# Reading a Nanobody Interface One Mutation at a Time

A tyrosine in a loop, just after a proline and an alanine, gives this target site its character: a broad aromatic ring that can take nonpolar contact on its face and a hydrogen bond at its hydroxyl. The target is a DUF3892 domain-containing protein from Lactococcus, and the binder is a nanobody, a single antibody domain that reaches its target mainly through three loops, CDR1, CDR2 and CDR3. The structures and binding effects described here were all calculated; none was measured.

Target sequence: MANYQITHIRVSDNNATSTEKITHVKILANDPAYTVNDIIGLIQQGHQFFYTTTPYQTTKSFIEVATSSLGNKYIRTKANYTTRDNLLSLPRF

Starting nanobody sequence: QVQLVETGGGLVQPGGSLRLSCTASGFTFSKQIMTWYRQAPGKQRELVAVIDNSGSYTNYTDSVRGRFTISRDNTKNMVYLQMNSLKPEDTAVYYCNVLILGSWGQGTQVTVSS

Predicted structure:
Amino acid sequence: MANYQITHIRVSDNNATSTEKITHVKILANDPAYTVNDIIGLIQQGHQFFYTTTPYQTTKSFIEVATSSLGNKYIRTKANYTTRDNLLSLPRF
Amino acid sequence: QVQLVETGGGLVQPGGSLRLSCTASGFTFSKQIMTWYRQAPGKQRELVAVIDNSGSYTNYTDSVRGRFTISRDNTKNMVYLQMNSLKPEDTAVYYCNVLILGSWGQGTQVTVSS
């Protein structure tokens, strides 16, 4: 089981306040963007994805698959105690 | 040292088929997610297909879905791309890639022309 670091996100709405708006991600040391559906599929097969929000923060924040009220799957941070997901703080592309 | 060698490209007529192969060495192939990319003249590389380490998860860009099939053989350290119903817009250099390592081969040319 490999751990993959997400470094950048693409959102459908630049003013997004929900991770439901994430459409693509980039993974560390890699050029290509991956769709959120690719990431969801890989998580459901047991692969793990994480991020860090600042260069001096060494704590990994792990990603889980969630289902919206409309039944759409998306990604979000596990064990989030805030109303805003820190995943949305990642650099955009 | 990571090495990826693509083979199987060539000239084919529209509607034809090709099978690309990628031979991998220098890493633990059975633990890695593998991808195929392509680059047409004057365009950026685009993702074509992805396959996870076991082969249980595969996915494709919309323009090739239903026509291309990615597969792997972990005993031979190989990943494949079966390309059917080829179209002129599939003309490109095709590359395999190791997701987490970001390594590229030299590519194999596919040309679809009448």

Residues are numbered sequentially along each chain. The tyrosine is target Y34. Around it lie Y4 and F49 on strands, N37, D38, G41, L42 and Q45 on a helix, and loop residues A2, I27, L28, D31, P32, A33 and H47. The site therefore mixes aromatic and greasy surface with an acid, D38, and a histidine, H47. The starting nanobody has no reliably modelled position on the target, so its contacts cannot be listed. At each step, mutations are made in the parent sequence, the strongest design so far by prediction. Try guessing before reading each answer.

Step 1. What happens with L99→Y, in the binder's CDR3? Leucine is nonpolar and compact; tyrosine adds a ring and a hydroxyl. The parent sequence offers no dependable contact for L99.
Prediction: binding is weaker, and the parent sequence stays. Y99 has no trustworthy contacts either. An aromatic ring is not automatically welcome near aromatic target residues; its extra bulk may be a burden here.

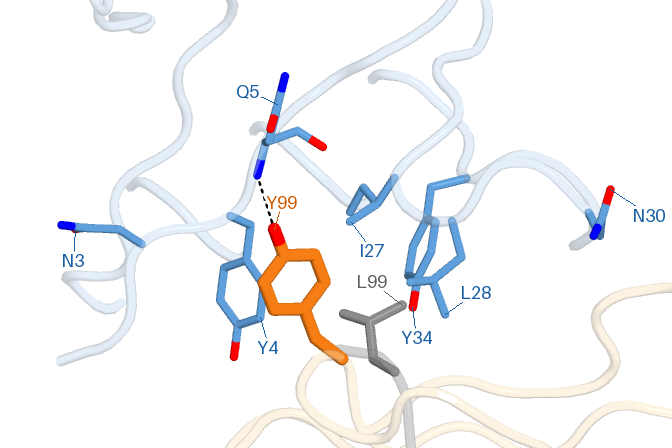
Close-up of L99→Y, with the old side chain gray, the new one orange and target residues including Y4, I27, L28 and Y34 blue. Here and below, any dashes link polar atoms that lie close in one sampled model; the text follows the consensus of the predictions, so the two can differ.

Step 2. Can CDR2 take D52→I together with Y57→F? The first mutation removes a negative charge, the second only a hydroxyl. Neither old residue has a reliable contact.
Prediction: the pair is predicted to impair binding, so neither mutation is kept. The new residues have no reliable contacts, and the result cannot be divided between them. Both changes remove polar groups, which may cost something at a site that is partly polar.

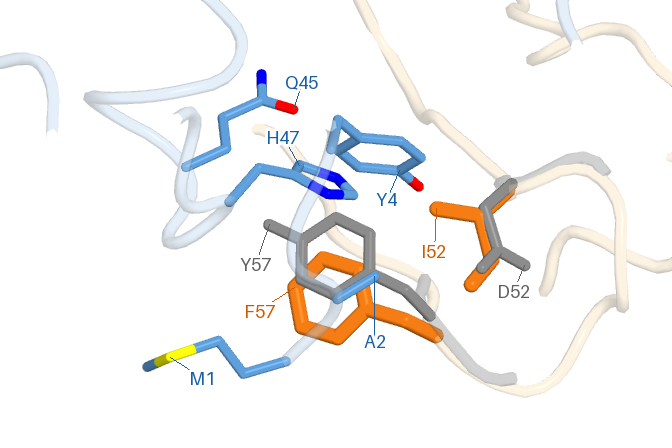
Close-up of D52→I and Y57→F, the old binder laid onto the new pose, with target residues M1, A2, Y4, Q45 and H47.

Step 3. How does the parent sequence respond to I33→L in CDR1 plus L99→W in CDR3? One swap keeps size and greasiness; the other brings in the largest natural side chain. The old contacts are again unknown.
Prediction: affinity falls, and the parent sequence is unchanged. No dependable contact appears at L33 or W99. The bulk of tryptophan is a possible reason, but the paired test cannot confirm it.

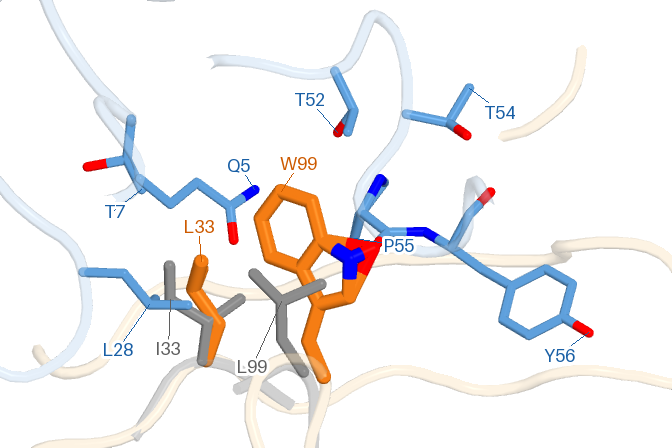
Close-up of I33→L and L99→W, the old binder laid onto the new pose, with target residues including Q5, T7, L28 and Y56.

Step 4. Does Y57→Q alone suit CDR2? Glutamine can still hydrogen-bond but has no aromatic ring. Y57 has no contact that can be relied on at this stage.
Prediction: this mutation is predicted to bind more weakly and is dropped. Q57 has no firm contacts. Losing the ring may matter, since polarity alone does not make up the difference.

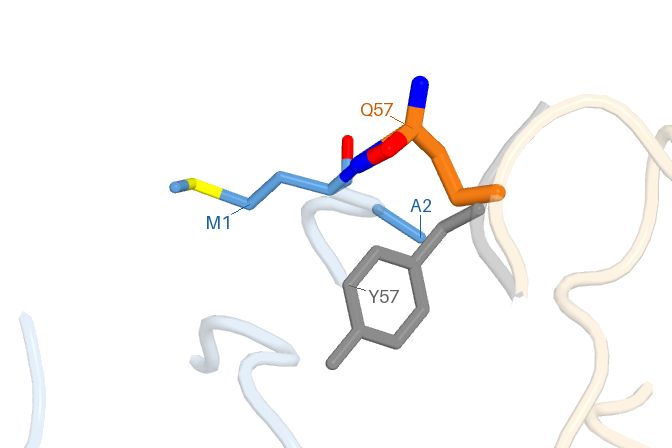
Close-up of Y57→Q, the old binder laid onto the new pose, with target residues M1 and A2.

Step 5. What if T35→I in CDR1 is joined by D52→H in CDR2? The first trades a small polar side chain for a nonpolar one; the second replaces an acid with a residue that can carry positive charge. Old contacts remain undefined.
Prediction: binding is weaker for the pair, and the parent sequence stands. Neither I35 nor H52 gains a trusted contact, so the contacts do not explain the result or assign it to one mutation.

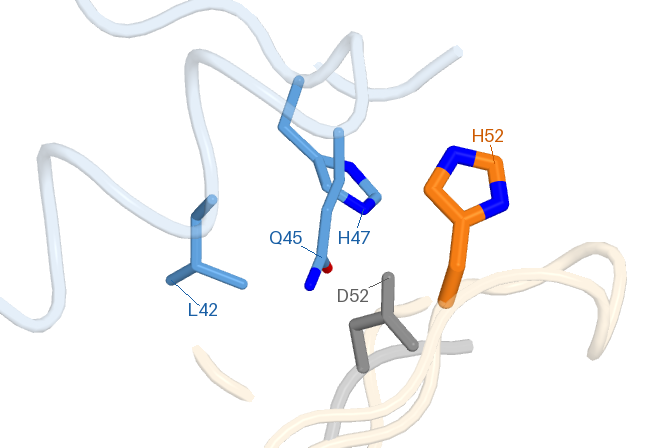
Close-up of D52→H, with target residues L42, Q45 and H47.

Step 6. Is I33→S tolerated in CDR1? Serine is much smaller than isoleucine, and polar. There is still no settled contact for I33.
Prediction: affinity falls, and I33 is retained. S33 has no settled contact. Serine offers far less nonpolar surface, a plausible reason for the loss.

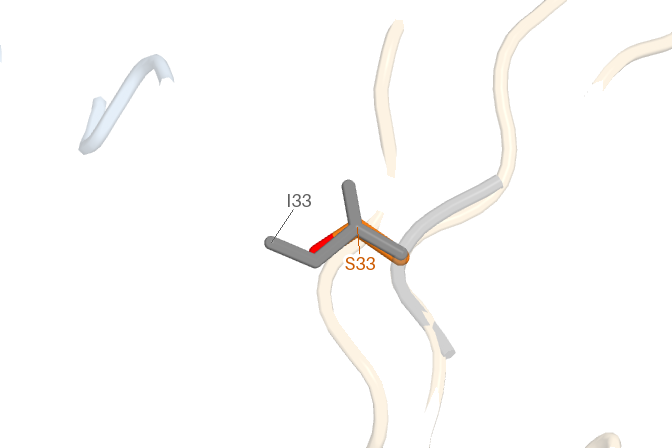
Close-up of I33→S, the old binder laid onto the new pose, with no target residue close enough to be drawn.

Step 7. Would N59→K help at the end of CDR2? It replaces a neutral polar side chain with a long, positively charged one, on a target that has acidic residues. N59 itself has no well-defined contact.
Prediction: N59→K is predicted to impair binding, and N59 stays. K59 shows no dependable partner, and the contacts give no reason. Opposite charges on paper do not guarantee a useful pairing.

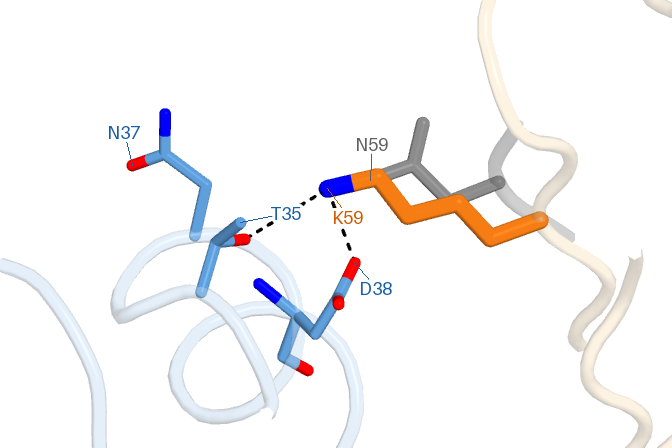
Close-up of N59→K, with target residues T35, N37 and D38.

Step 8. Can the loops accept S56→P in CDR2 and G102→L in CDR3? Proline stiffens a backbone, while leucine puts a side chain where glycine has none. Neither old residue has a known contact.
Prediction: together they are predicted to bind more weakly, so the parent sequence is still the starting one. Neither position gains a clear contact. Reduced loop flexibility is one possible cause, though the two mutations cannot be separated.

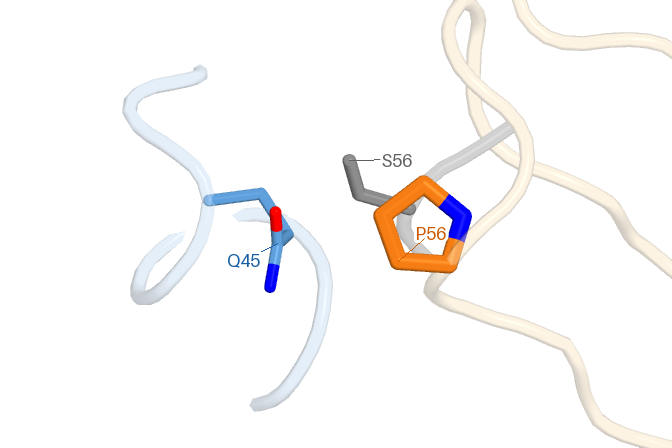
Close-up of S56→P, with target residue Q45.

Step 9. Back at CDR3, what does L99→M do? Both side chains are nonpolar, but methionine is longer, unbranched and more flexible. L99 starts without a reliable contact.
Prediction: binding is stronger, and M99 enters the parent sequence. The complex now has a usable modelled pose, with M99 against target Y4, I27, Y34 and F49. A flexible nonpolar chain probably suits this greasy, aromatic group better than the rigid rings tried earlier.

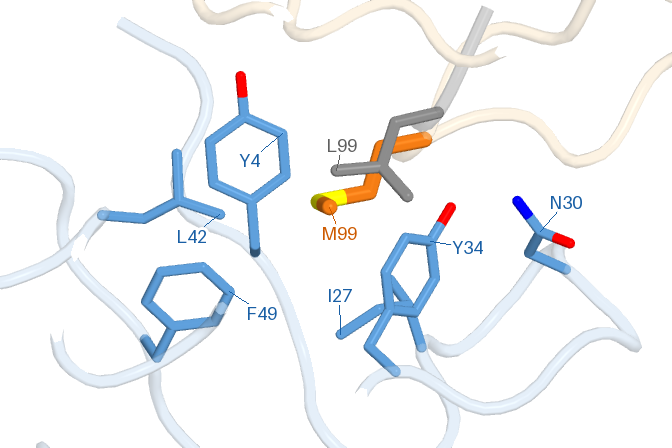
Close-up of L99→M, with target residues including Y4, I27, Y34, L42 and F49.

Step 10. With contacts now visible, is I33→L a safe swap? I33 lies against target Y4, L42 and H47, and its backbone hydrogen-bonds to Y4. Leucine has the same atoms in a different branching pattern.
Prediction: affinity falls by a large margin, and I33 stays. The reliable pose is lost, so L33 has no contacts to compare. Size and polarity hardly differ; side-chain shape may be what matters.

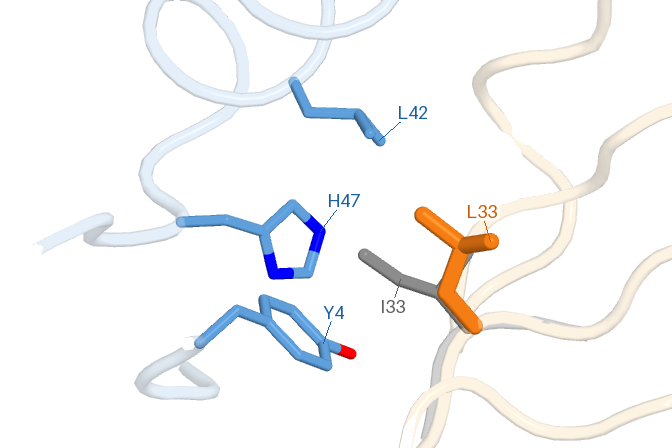
Close-up of I33→L, with target residues Y4, L42 and H47.

Step 11. What follows from D52→F with Y57→N? D52 touches target H47 and hydrogen-bonds to it. Y57 hydrogen-bonds to D38 and rests against D38, G41, L42 and Q45.
Prediction: binding is much weaker, and both mutations are rejected. No dependable contacts remain at either position. Phenylalanine cannot replace the acid's charge, nor asparagine the tyrosine's ring, but the pair hides which loss counts more.

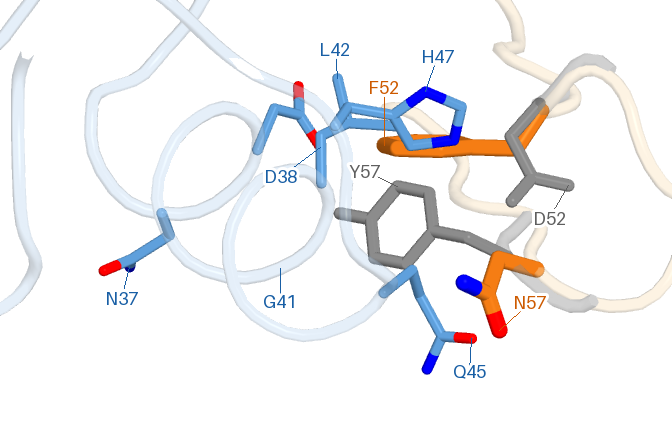
Close-up of D52→F and Y57→N, the variant laid onto the earlier design's pose, with target residues including D38, L42, Q45 and H47.

Step 12. What does Y57→G show on its own? The old tyrosine has the same D38 hydrogen bond and the same contacts with D38, G41, L42 and Q45. Glycine has no side chain beyond a hydrogen.
Prediction: Y57→G is predicted to impair binding severely, and Y57 stays. The modelled pose is no longer reliable. Here the loss belongs to one position, and the likely reason is simple: ring and hydroxyl are both gone.

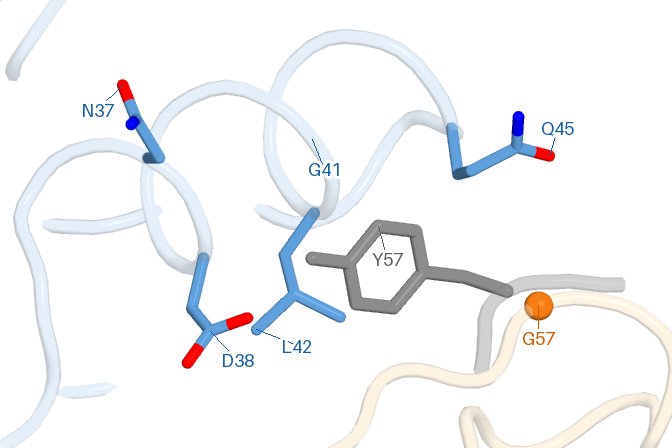
Close-up of Y57→G, the variant laid onto the earlier design's pose, with target residues N37, D38, G41, L42 and Q45.

Step 13. Can CDR3 trade grease for polarity with I100→N? I100 touches only Y4 on the target.
Prediction: this mutation is predicted to bind more tightly, and N100 joins M99 in the parent sequence. N100 still touches Y4, while binder V50 gains contact with Y34. A polar side chain may be more comfortable where nonpolar contact is limited, though the contacts explain the gain only in part.

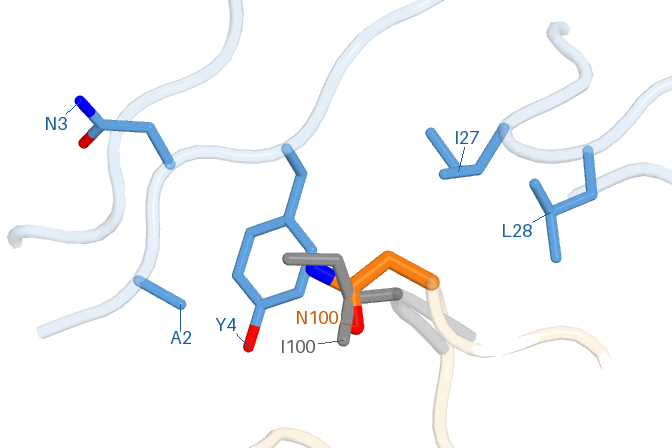
Close-up of I100→N, with target residues A2, N3, Y4, I27 and L28.

Step 14. How costly is N59→G in CDR2 with L101→K in CDR3? N59 hydrogen-bonds to D38; L101 only grazes L28.
Prediction: affinity is about level with the parent sequence, which is kept. G59 is left merely near D38, having no side chain to bond with, and K101 has no steady partner. Elsewhere, Y57 shows added contact with D38, while W104 loses D31. These shifts may offset one another.

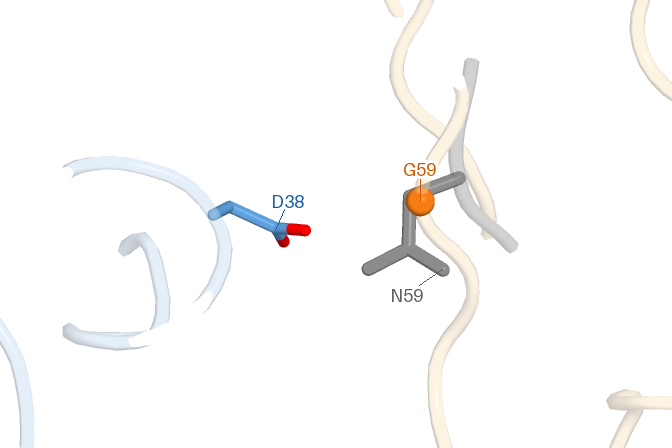
Close-up of N59→G, with target residue D38.

Step 15. Does N53→D, a new negative charge in CDR2, make a difference? N53 makes only slight contact with target M1 and H47.
Prediction: binding is roughly unchanged, so N53 stays. D53 keeps a slight contact with H47 alone. Y57 gains contact with Q45, but Q32 loses its hydrogen bond to Y4. The added charge seems to bring no clear net benefit.

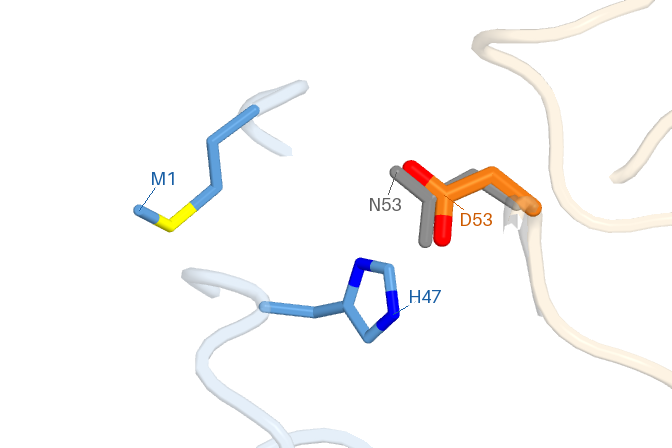
Close-up of N53→D, with target residues M1 and H47.

Step 16. What does D52→H do by itself? D52 touches H47 and hydrogen-bonds to it. The mutation would set a histidine near a histidine.
Prediction: affinity falls sharply, and D52 is retained. H52 has no reliable contact because the pose is lost. An acid can complement a histidine that carries positive charge; a second histidine cannot do so, which may explain the loss.

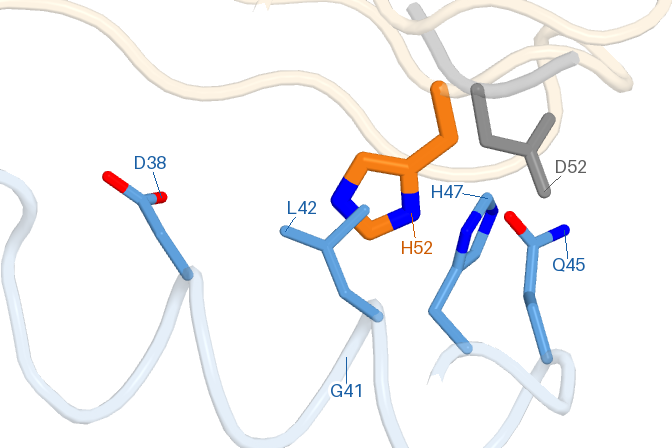
Close-up of D52→H, with target residues D38, G41, L42, Q45 and H47.

Step 17. What if CDR2 takes N53→T and N59→S together? N53 only skims M1 and H47, while N59 hydrogen-bonds to D38. Both replacements are smaller but keep a hydroxyl.
Prediction: the pair is predicted to improve binding, and both mutations are carried forward. T53 now rests against H47, and S59 keeps the D38 hydrogen bond. I33 also reaches A2 and M99 reaches L42, though W104 loses D31. Threonine's methyl group may favor the H47 contact, but credit for the gain stays shared.

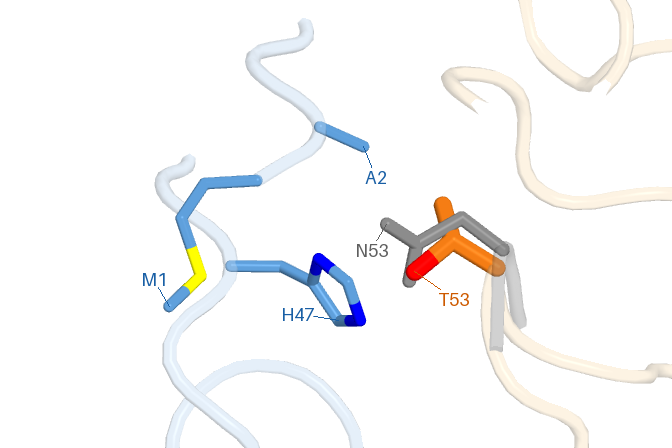
Close-up of N53→T, with target residues M1, A2 and H47.

Step 18. Can the updated parent sequence absorb D52→H plus M99→Y? D52 has its contact and hydrogen bond with H47; M99 touches Y4, I27, Y34, L42 and F49.
Prediction: binding is far weaker, and neither mutation is kept. Both positions lose their dependable contacts. D52→H alone was already very costly in step 16, so this test cannot show how much M99→Y adds.

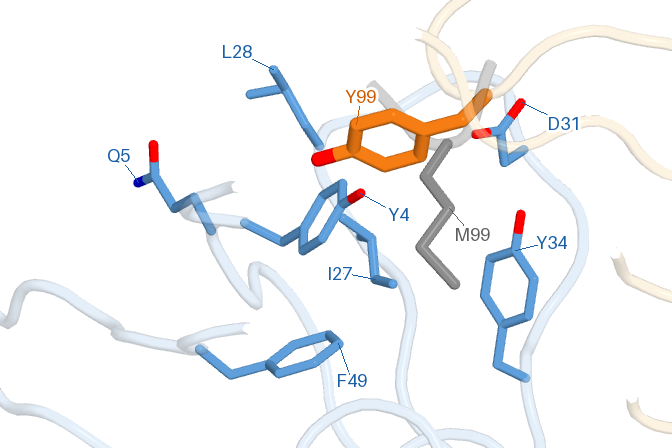
Close-up of M99→Y, with target residues including Y4, I27, Y34 and F49.

Step 19. Finally, what of K31→E in CDR1 with Y57→Q in CDR2? K31 has only slight contact with A2 and Y4, whereas Y57 hydrogen-bonds to D38 and touches D38, G41, L42 and Q45.
Prediction: the pair is predicted to bind much more weakly, and the parent sequence from step 17 remains. No reliable contacts survive at E31 or Q57. Losing the tyrosine ring is a likely contributor, but the share due to K31→E is unknown.

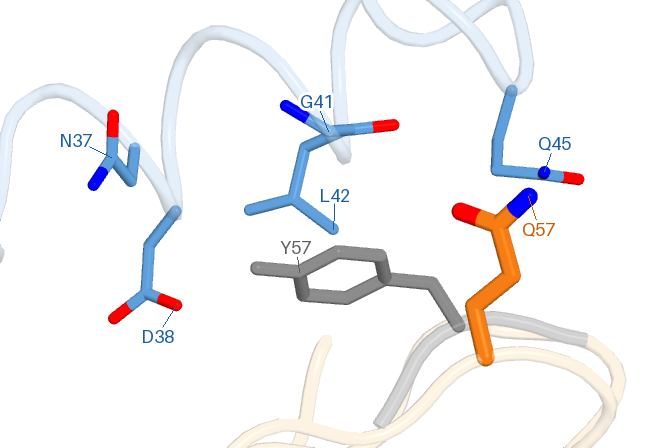
Close-up of Y57→Q, the variant laid onto the earlier design's pose, with target residues N37, D38, G41, L42 and Q45.

The strongest design by prediction is therefore the one from step 17, carrying L99→M, I100→N, N53→T and N59→S. Its predicted binding is far stronger than that of the starting nanobody, and its modelled interface is held with moderate confidence.

Final nanobody sequence: QVQLVETGGGLVQPGGSLRLSCTASGFTFSKQIMTWYRQAPGKQRELVAVIDTSGSYTSYTDSVRGRFTISRDNTKNMVYLQMNSLKPEDTAVYYCNVMNLGSWGQGTQVTVSS

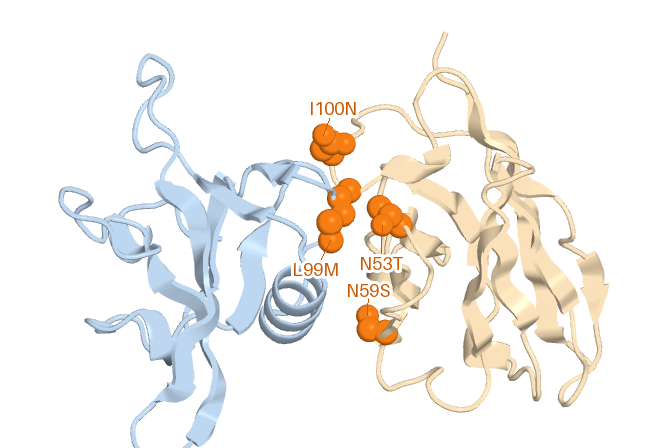
The whole final complex, with the target pale blue, the binder pale orange and the side chains that differ from the start shown as orange spheres.

What does this target want from a binder? The predictions favor tyrosine at binder position 57, where a ring and a hydroxyl together serve D38, G41, L42 and Q45. Glycine and glutamine each failed there alone, and asparagine and phenylalanine failed in pairs. They favor an acid at 52, facing H47: histidine alone was very costly, and no replacement tried there helped. At 33 they favor isoleucine, against A2, Y4, L42 and H47; even leucine was a heavy loss.

At 99, a long, flexible nonpolar side chain is favored among Y4, I27, Y34, L42 and F49. Tyrosine was weaker alone in the starting design, and tryptophan was weaker in a pair, so bulky rings look unpromising. At 100, polar asparagine is favored over isoleucine beside Y4. Threonine at 53 and serine at 59 are favored as a pair, near H47 and D38; their separate worth is unknown. Lysine at 59 is best avoided.

Y37, R45 and W104, outside the CDR loops, also touch P32 in the final model, and Y37 hydrogen-bonds to Y34. None of the three was varied, so their importance is untested. The broader lesson is to match each side chain to its neighbors, protect the contacts that already anchor the pose, and change one position at a time when the cause matters.